Tuning a three-helix minibinder against a bacterial iron-uptake regulator, one trial at a time

The target is the ferric uptake regulation protein from a Planctomycetota bacterium, possibly a single domain of it.

Target sequence: MTSAEREAFCKMTDPRVKEEIEAVQEYFRRVGFRWTKQRQAIVETAFLNHHHFSAEQLFDLVRKHKSGGSVHLATVYRTLQVLEEGSFVEGMDMGKAGRLYEHVFGHDHHDHVICSDCGKIFEFCDDELEERKALAASKLGLKIEAHTLKIYGSCDELRDTGHCKHREERLRQGLIEEA

Starting binder sequence: QYFDFNNFSSSAAYRRALRAYFRRILDAARARRGGGGADDDDDEDAIDELEFIAELDIDDPRFLIVARNFLDRFQRQ

A model of the two together, with the target as the first chain:
């Protein structure tokens, strides 16, 4: 077992991850979405991943889970949909690259800027922006209970030079493929 | 009504008919879940799969892949 594999196993037994999974389990009960072995495997695998992932990447990881052998790709898609509706994960449309997800429950809030050209996701938190969100809701007579902000932009470097170091790095890492 | 699962076609009319067939199977599966018997994990997994297939855009490149995979398993039961 590699050091990375040992670290992943230790995170699986983390009491904080267990509490997050229990919160999902209660949410499923409340909305009438049964807690099954297959759905448990999907949720546990998603919450051990602190990076962005596609449904297909999650499916590949789930098949390594002790209860994941009977899981089908469509089940992964459906479970992610329910998790997103409950704000346990956040989805980001990447255009031709498809949809990516991030486990967000139990993490500090952050917003995303997504490069529409290379798929690089930049994370940020700006206290003044958070205050403006709250102010905007308050002016409409509402208190924020939940929100998401995703900003999509095109890459100036790629347009101006024909090259983008982020795209080249992501290709080297196997996170994207050439068209 | 019987569907020829071995004569697979890429035409839009065929893909629409196939999705309509999946919708009927989904409705039947939902009706069984609502019966007086106990539900199990396999029933929920099947409904998840059928819901995804029945709602997927017929022009999505994944549609034929997931539909064929389901039918191959379904026909062997």
């Amino acid at each position: 077992m590699t050091s990375a594999e040992r670290e992943a196993f230790c995170k699986m037994t983390d009491p904080r991850v267990k509490e997050e999974i229990e919160a999902v389990q209660e949410y499923f009960r409340r909305v009438g979405f049964r807690w099954t072995k297959q759905r448990q495997a999907i949720v546990e695998t998603a919450f051990l991943n602190h990076h962005h992932f596609s449904a297909e990447q999650l499916f590949d990881l789930v098949r390594k889970h002790k209860s994941g052998g009977s899981v089908h790709l469509a089940t992964v898609y459906r479970t992610l949909q329910v998790l997103e509706e409950g704000s346990f994960v956040e989805g980001m449309d990447m255009g031709k690259a498809g949809r990516l997800y991030e486990h967000v429950f139990g993490h500090d809030h952050h917003d995303h800027v997504i490069c529409s050209d290379c798929g690089k996701i930049f994370e940020f938190c700006d206290d003044e922006l958070e205050e403006r969100k709250a102010l905007a809701a308050s002016k409409l007579g509402l208190k924020i209970e939940a929100h998401t902000l995703k900003i999509y932009g095109s890459c100036d470097e790629l347009r101006d030079t024909g090259h983008c170091k982020h795209r080249e790095e992501r290709l080297r890492q196997g996170l994207i493929e050439e068209a | 009504q019987y569907f020829d699962f071995n004569n697979f076609s890429s035409s839009a009319a065929y893909r629409r008919a196939l999705r309509a067939y999946f919708r009927r199977i989904l409705d039947a599966a939902r009706a069984r879940r609502g019966g007086g018997g106990a539900d199990d994990d396999d029933d929920e997994d099947a409904i998840d799969e059928l819901e995804f297939i029945a709602e997927l855009d017929i022009d999505d490149p994944r549609f034929l892949i997931v539909a064929r995979n389901f039918l191959d398993r379904f026909q062997r039961q």

Nothing here has been measured in a laboratory: the structures are computed, and each edit's effect is called from a structure prediction model's own score for the interface.

The first trial changes the binder's Asp39 to Ala, and the edit is predicted to leave binding about where it was. Asp39 sits in the loop just before the binder's second helix. Neither version gives a modelled complex reliable enough to read contacts from, so the structures cannot say what either side chain does. In general, Ala removes both the negative charge and the polar group of Asp, and here that loss makes no visible difference. The parent sequence stays as it was.

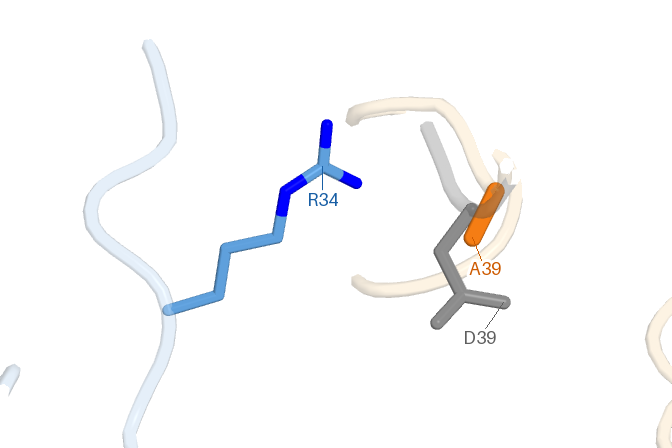
Close-up of Asp39 to Ala, with the old side chain gray, the new one orange and the target's Arg34 blue. Here and below, any dashes link polar atoms that lie close in one sampled model; some don't hold up in repeat predictions, and the text doesn't count them.

The second trial takes the same loop position from Asp39 to Glu, and predicted affinity again hardly moves. Glu keeps the negative charge of Asp and carries it on a side chain one carbon longer. As before, neither complex is modelled with enough certainty to assign contacts, so the result says only that extra length at this position does not rescue the pose. Asp39 remains in the parent sequence.

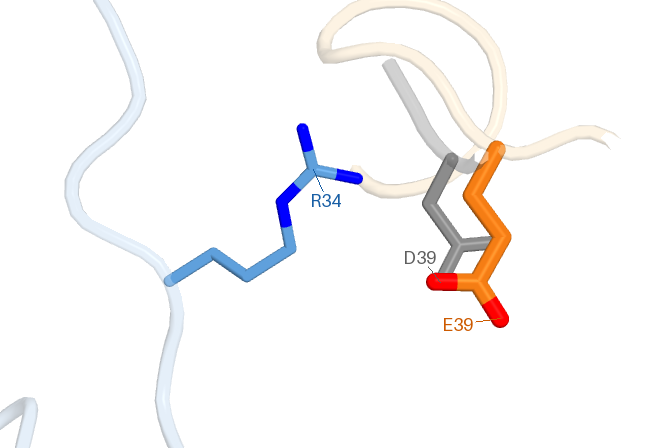
Close-up of Asp39 to Glu, with the target's Arg34 drawn.

In the third trial Asp41, near the start of the binder's second helix, becomes Tyr, and the edit is expected neither to enhance nor to reduce affinity noticeably. It swaps a small acid for a large aromatic side chain that can still hydrogen bond. That is a drastic change of chemistry, yet with no dependable pose on either side, the contacts cannot explain why it has so little effect. The parent sequence keeps Asp41.

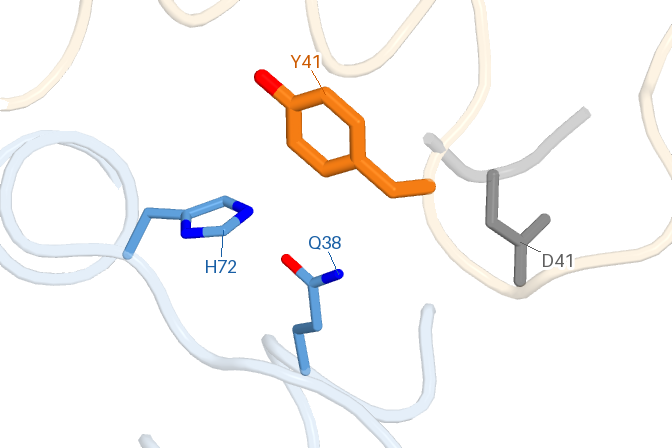
Close-up of Asp41 to Tyr, the old binder laid onto the new pose, with the target's Gln38 and His72 drawn.

The fourth trial changes Ile65, on the binder's third helix, to Asn, and the new design is predicted to bind far more tightly. The parent sequence has no trustworthy pose, whereas the edited one does, with Asn65 making light contact with the target's Leu73 and Tyr77. A polar side chain may suit a place beside Tyr77, whose ring carries a hydroxyl, better than a purely greasy one. Still, such slight contacts do not account for so large a gain. Asn65 is carried forward into the parent sequence.

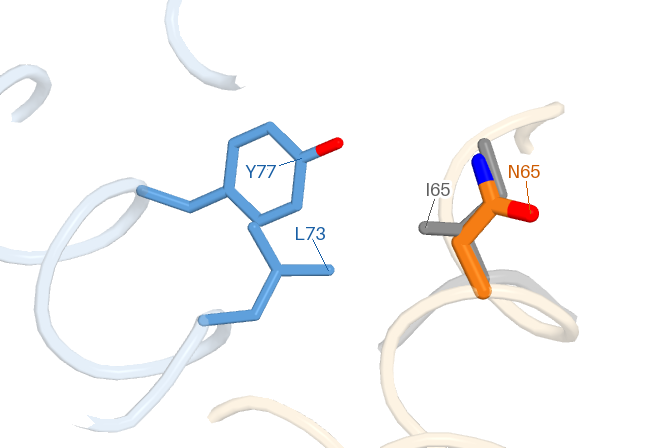
Close-up of Ile65 to Asn, the old binder laid onto the new pose, with the target's Leu73 and Tyr77 drawn.

The fifth trial replaces Arg62, also on the third helix, with Lys, and is predicted to bind far more weakly. In the parent sequence Arg62 lies against the target's Tyr77; with Lys62 the reliable pose disappears. Both side chains are positively charged, so charge alone does not seem to be what matters. A likely reason is that Arg ends in a broad, flat group that can rest against an aromatic ring, while Lys ends in a smaller amine. Arg62 stays.

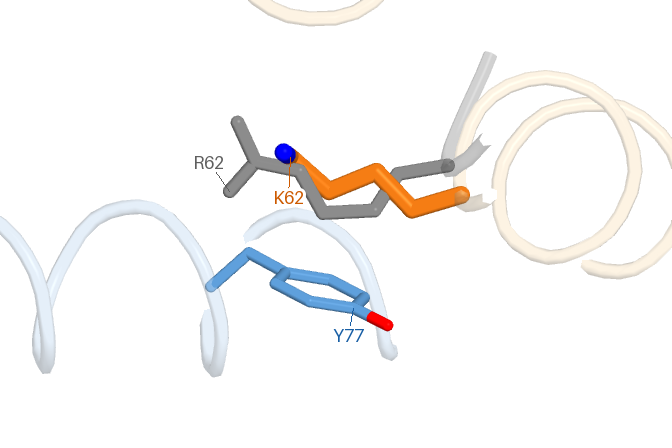
Close-up of Arg62 to Lys, with the target's Tyr77 drawn.

Trial six turns Glu49, in the middle of the second helix, into Thr, and modelled affinity stays about level. Glu49 hydrogen bonds to the target's His72 and touches both His72 and Ala74; Thr49 keeps only the contact with Ala74. Elsewhere, the binder's Asp41 and Asp42 pick up contacts with the target's Lys37, including a salt bridge from Asp42, while Asp45 loses its contacts with Thr36 and its salt bridge to Arg39. These gains and losses may roughly cancel. The parent sequence keeps Glu49.

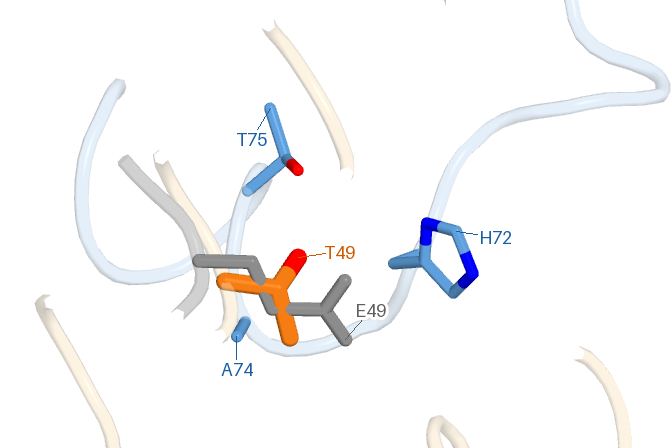
Close-up of Glu49 to Thr, with the target's His72, Ala74 and Thr75 drawn.

Trial seven returns to the loop and changes Asp39 to Gln, with no real change expected in affinity. Now that the parent sequence has a readable pose, Asp39 can be seen only grazing the target's Arg34, and Gln39 holds no lasting contact at all. Gln is polar but neutral, so it offers Arg34 no opposite charge; since the original contact is so slight, there is probably little to lose. Asp39 is retained.

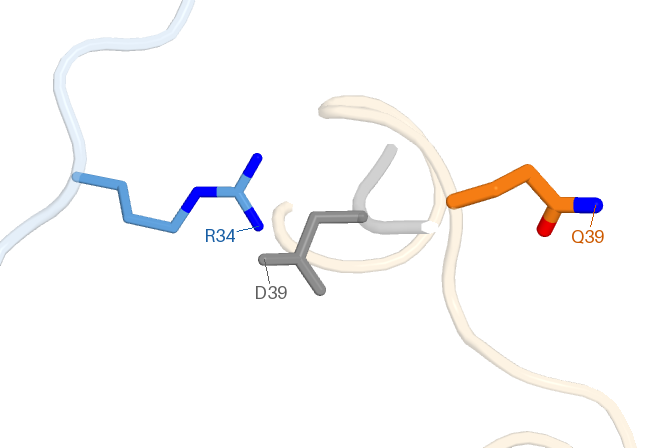
Close-up of Asp39 to Gln, with the target's Arg34 drawn.

Trial eight tests Arg62 to Gln, and the result is predicted to be far weaker binding. The contact between Arg62 and the target's Tyr77 is gone, along with any reliable pose. Gln is polar and fairly long, but it is uncharged and lacks the broad end group of Arg. Taken with the earlier Lys edit, this suggests that the position depends on Arg itself rather than on positive charge or polarity alone. The parent sequence keeps Arg62.

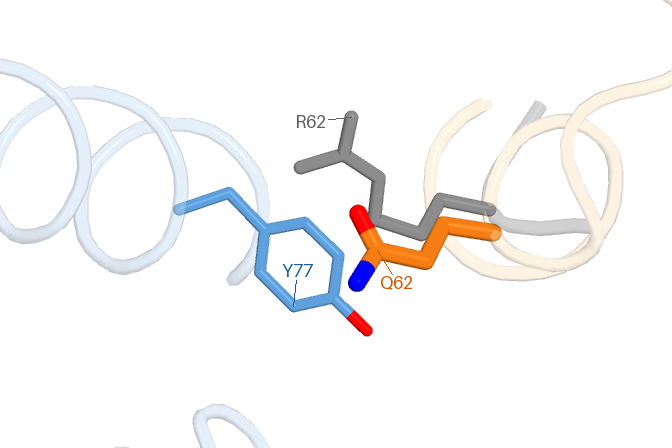
Close-up of Arg62 to Gln, with the target's Tyr77 drawn.

In trial nine Arg73, near the far end of the third helix, becomes Gln, and the edit is expected to reduce affinity. Arg73 both hydrogen bonds to the target's His72 and lies against it; Gln73 still touches His72 but no longer forms the hydrogen bond. The binder's Ile53 gains a contact with Ala74 and its Phe70 gains one with His72, yet these do not make up the difference. The shorter, neutral Gln probably serves His72 less well than Arg does. Arg73 stays.

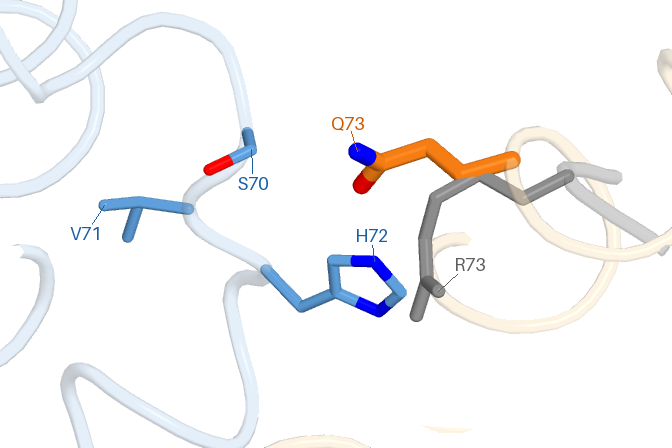
Close-up of Arg73 to Gln, with the target's Ser70, Val71 and His72 drawn.

Trial ten swaps Val66 for Trp on the third helix, and predicted binding becomes far weaker. Val66 is a compact, greasy side chain touching the target's Leu73, Ala74 and Tyr77. Trp is greasy too, but much larger, and with it no dependable pose remains. The likely reason is size: where the binder's helix sits close to the target, a bulky double ring may simply not fit. The parent sequence retains Val66.

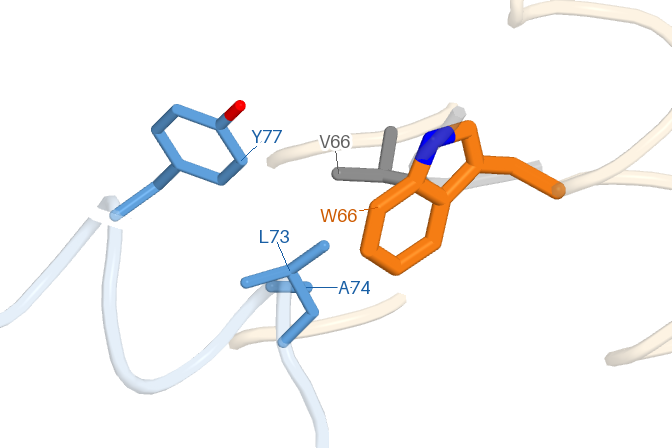
Close-up of Val66 to Trp, with the target's Leu73, Ala74 and Tyr77 drawn.

Trial eleven puts Pro in place of Glu44 on the second helix, and the design is predicted to bind more weakly. Glu44 touches the target's Arg34 and Thr36; Pro44 touches Thr36 and Gln38 instead. The binder's Asn65 gains a hydrogen bond to Tyr77, but Asp41 loses contact with Thr36, and Asp45 loses both its hydrogen bond to and its contact with that same residue. Pro has no charge to offer Arg34 and tends to disturb a helix when placed inside one, and either could contribute. Glu44 stays.

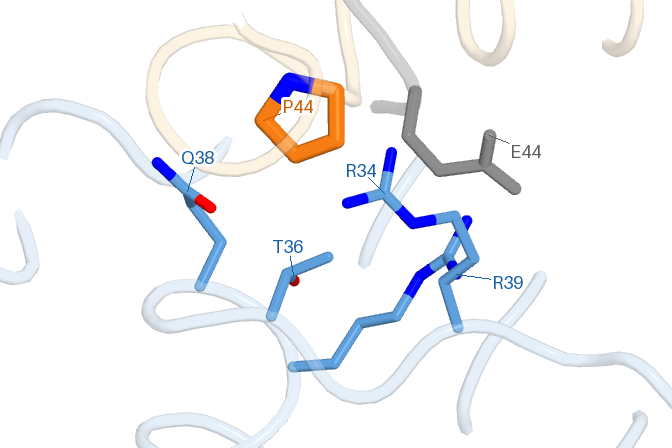
Close-up of Glu44 to Pro, with the target's Arg34, Thr36, Gln38 and Arg39 drawn.

In trial twelve Asp45, the next residue along the second helix, becomes Glu, and the edit is expected to enhance affinity. Asp45 hydrogen bonds to the target's Thr36 and Gln38 and forms a salt bridge with Arg39. Glu45 gives up the salt bridge in this pose, but hydrogen bonds to Thr75 and to the backbone of His72, and touches Gln38, His72 and Thr75. Asp41 and Asp42 also gain contacts with Lys37, with a salt bridge from Asp42. The charge is unchanged, so the extra length of Glu is the plausible advantage. Glu45 joins the parent sequence.

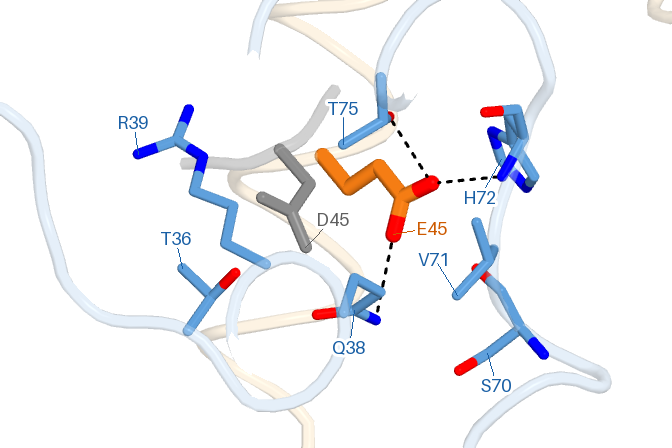
Close-up of Asp45 to Glu, with the target's Thr36, Gln38, Arg39, Ser70, Val71, His72 and Thr75 drawn.

Trial thirteen makes three edits at once, Asp41 to Phe, Glu49 to Leu and Asn65 to Phe, and together they are predicted to bind far more weakly. In the parent sequence, Asp41 forms a salt bridge with the target's Arg34 and hydrogen bonds to the backbone of Lys37, Glu49 hydrogen bonds to His72, and Asn65 hydrogen bonds to Tyr77. After the edits no reliable pose is left. All three replace a charged or polar side chain with a greasy one that cannot form such bonds, which probably hurts, but the trial cannot show which edit does the most damage. None is kept.

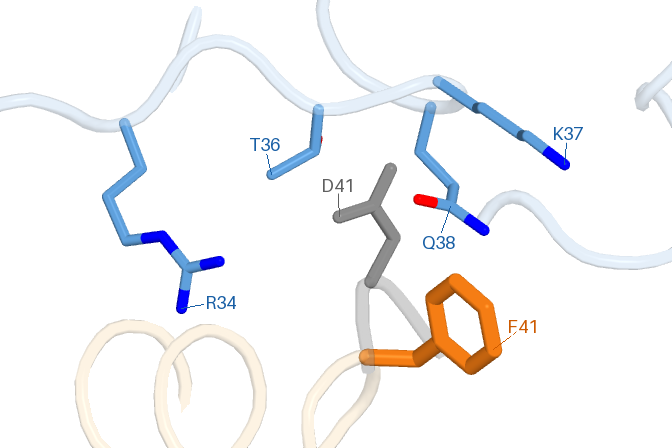
Close-up of Asp41 to Phe, with the target's Arg34, Thr36, Lys37 and Gln38 drawn.

Trial fourteen changes Arg73 to Trp, and the modelled affinity falls sharply. Trp73 still lies against the target's His72, but the hydrogen bond that Arg73 makes there is lost, and so is the one between the binder's Asn65 and Tyr77. The earlier Gln edit also keeps the contact and loses the bond to His72. Touching His72 therefore seems insufficient on its own; the charged, hydrogen-bonding end of Arg probably matters. The parent sequence keeps Arg73.

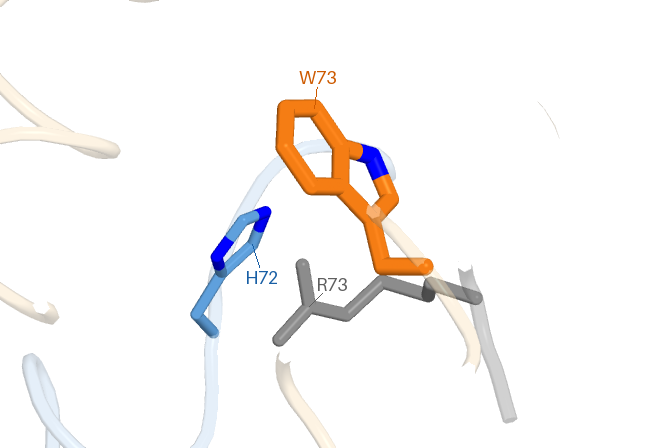
Close-up of Arg73 to Trp, with the target's His72 drawn.

Trial fifteen reverses the charge at Glu49 by changing it to Lys, and is expected to reduce affinity severely. The hydrogen bond to the target's His72 and the contacts with His72 and Ala74 vanish with the reliable pose. Thr at this position, tried in an earlier parent sequence, costs little, so losing the negative charge may be tolerable where introducing a positive one is not. That fits a target surface that already presents Arg34, Lys37 and Arg39 to this helix. Glu49 remains.

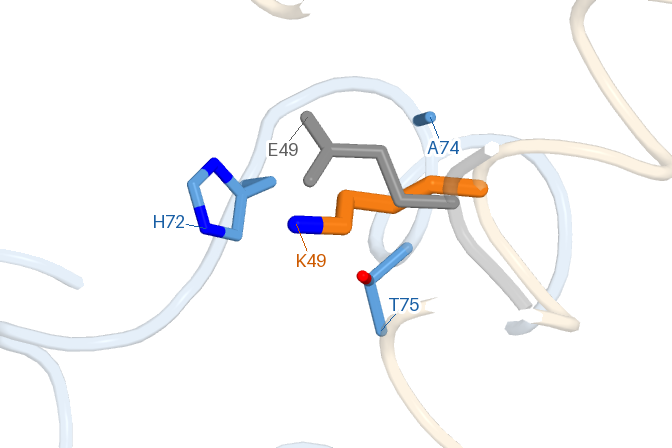
Close-up of Glu49 to Lys, with the target's His72, Ala74 and Thr75 drawn.

Trial sixteen changes Asp48, on the second helix, to Thr, and the design is predicted to bind more tightly. Asp48 forms a salt bridge with the target's Arg39. Thr48 gives that up for a hydrogen bond to the same Arg39 and adds contact with Arg78. Thr has both a hydroxyl and a methyl group, so it can bond and still offer a small greasy surface, which may be why the exchange pays. Thr48 enters the parent sequence.

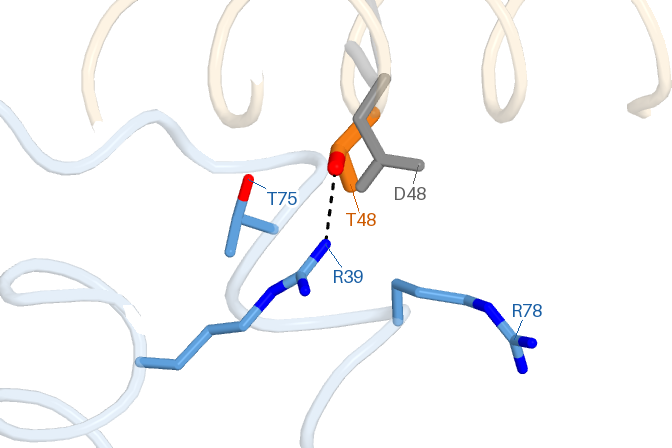
Close-up of Asp48 to Thr, with the target's Arg39, Thr75 and Arg78 drawn.

In trial seventeen Phe52, toward the end of the second helix, becomes Leu, and predicted binding weakens. Both side chains touch the target's Ala74 and Tyr77, so the list of partners at this position does not change. The binder's Val66, however, loses its contact with Leu73. Leu is smaller than Phe and has no aromatic ring, so it probably covers this greasy patch less fully. Phe52 stays.

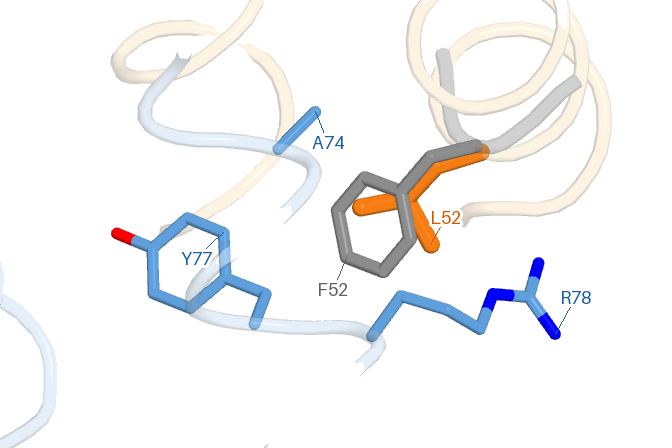
Close-up of Phe52 to Leu, with the target's Ala74, Tyr77 and Arg78 drawn.

Trial eighteen combines Asp40 to Pro, at the start of the second helix, with Val66 to Ala and Asn69 to Asp on the third, and the set is expected to enhance affinity. The backbone of residue 40 hydrogen bonds to the target's Arg34 before and after. Ala66 still touches Ala74 and Tyr77 but no longer Leu73, while Asp69 keeps the contact with Leu73 and the hydrogen bond to its backbone that Asn69 makes. Two gains appear elsewhere: the binder's Asp39 forms a salt bridge with Lys37, and Asn65 now rests against Tyr77. Pro is often at home in the first turn of a helix, but no single edit can be credited from this trial. All three are carried forward.

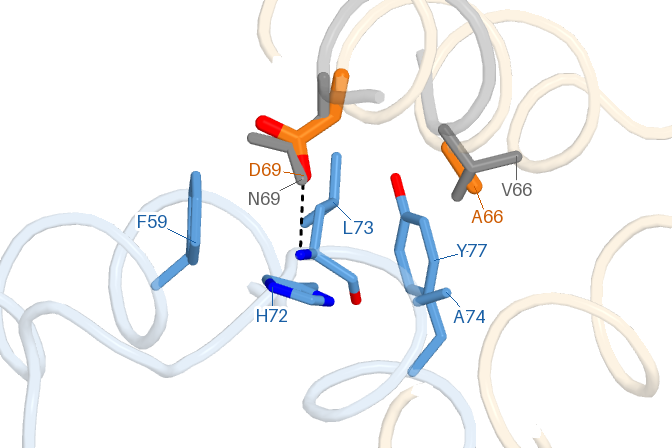
Close-up of Val66 to Ala and Asn69 to Asp, with the target's Phe59, His72, Leu73, Ala74 and Tyr77 drawn.

The best design overall is therefore the one from trial eighteen. It carries Pro40, Glu45, Thr48, Asn65, Ala66 and Asp69, and is predicted to bind far more tightly than the starting binder, with a reliably modelled interface.

Final binder sequence: QYFDFNNFSSSAAYRRALRAYFRRILDAARARRGGGGADPDDDEEAITELEFIAELDIDDPRFLNAARDFLDRFQRQ

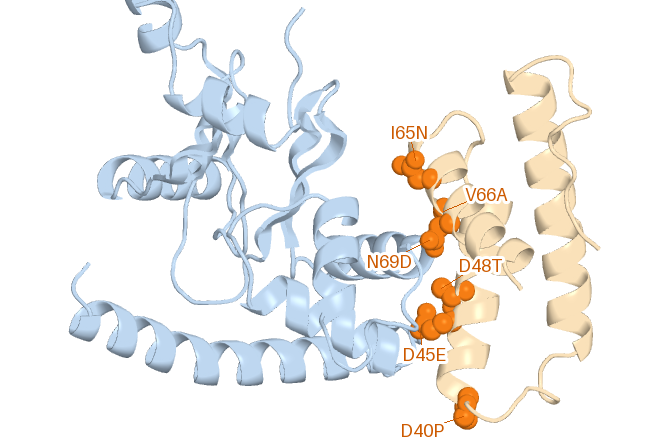
The whole final complex, with the target pale blue, the binder pale orange and the side chains that differ from the start shown as orange spheres.

What the predictions favor is a binder with two different helix faces. The second helix needs acids toward its start, where the target presents Arg34, Lys37 and Arg39. In the final model Asp41, Asp42, Glu44 and Glu45 all form salt bridges there. Glu is favored over Asp at 45, and Pro is disfavored at 44. Replacing Asp41 with a greasy side chain looks risky, though the only evidence from a readable pose comes from a combined trial. Asp39 tolerates change in the trials, although its late salt bridge with Lys37 is a reason to leave it alone.

Further along that helix the needs shift. Position 48 favors Thr, which reaches both Arg39 and Arg78. Position 49 favors a side chain that is not positive: Glu bonds to His72, Thr is about as good in one parent sequence, and Lys is strongly disfavored. Position 52 favors the broad aromatic Phe against Ala74 and Tyr77.

The third helix needs Arg at 62 beside Tyr77 and Arg at 73 beside His72; no substitute tried at either position holds up. Asn at 65 is strongly favored over Ile. Position 66 calls for something small, since Trp is strongly disfavored, while Ala is accepted as part of a winning set. Whether Ala66, Asp69 or Pro40 helps individually remains open. Above all, the predictions advise against positive charge facing the target's basic patch, bulk where the helices sit close, and trading a bonded polar side chain for one that merely touches.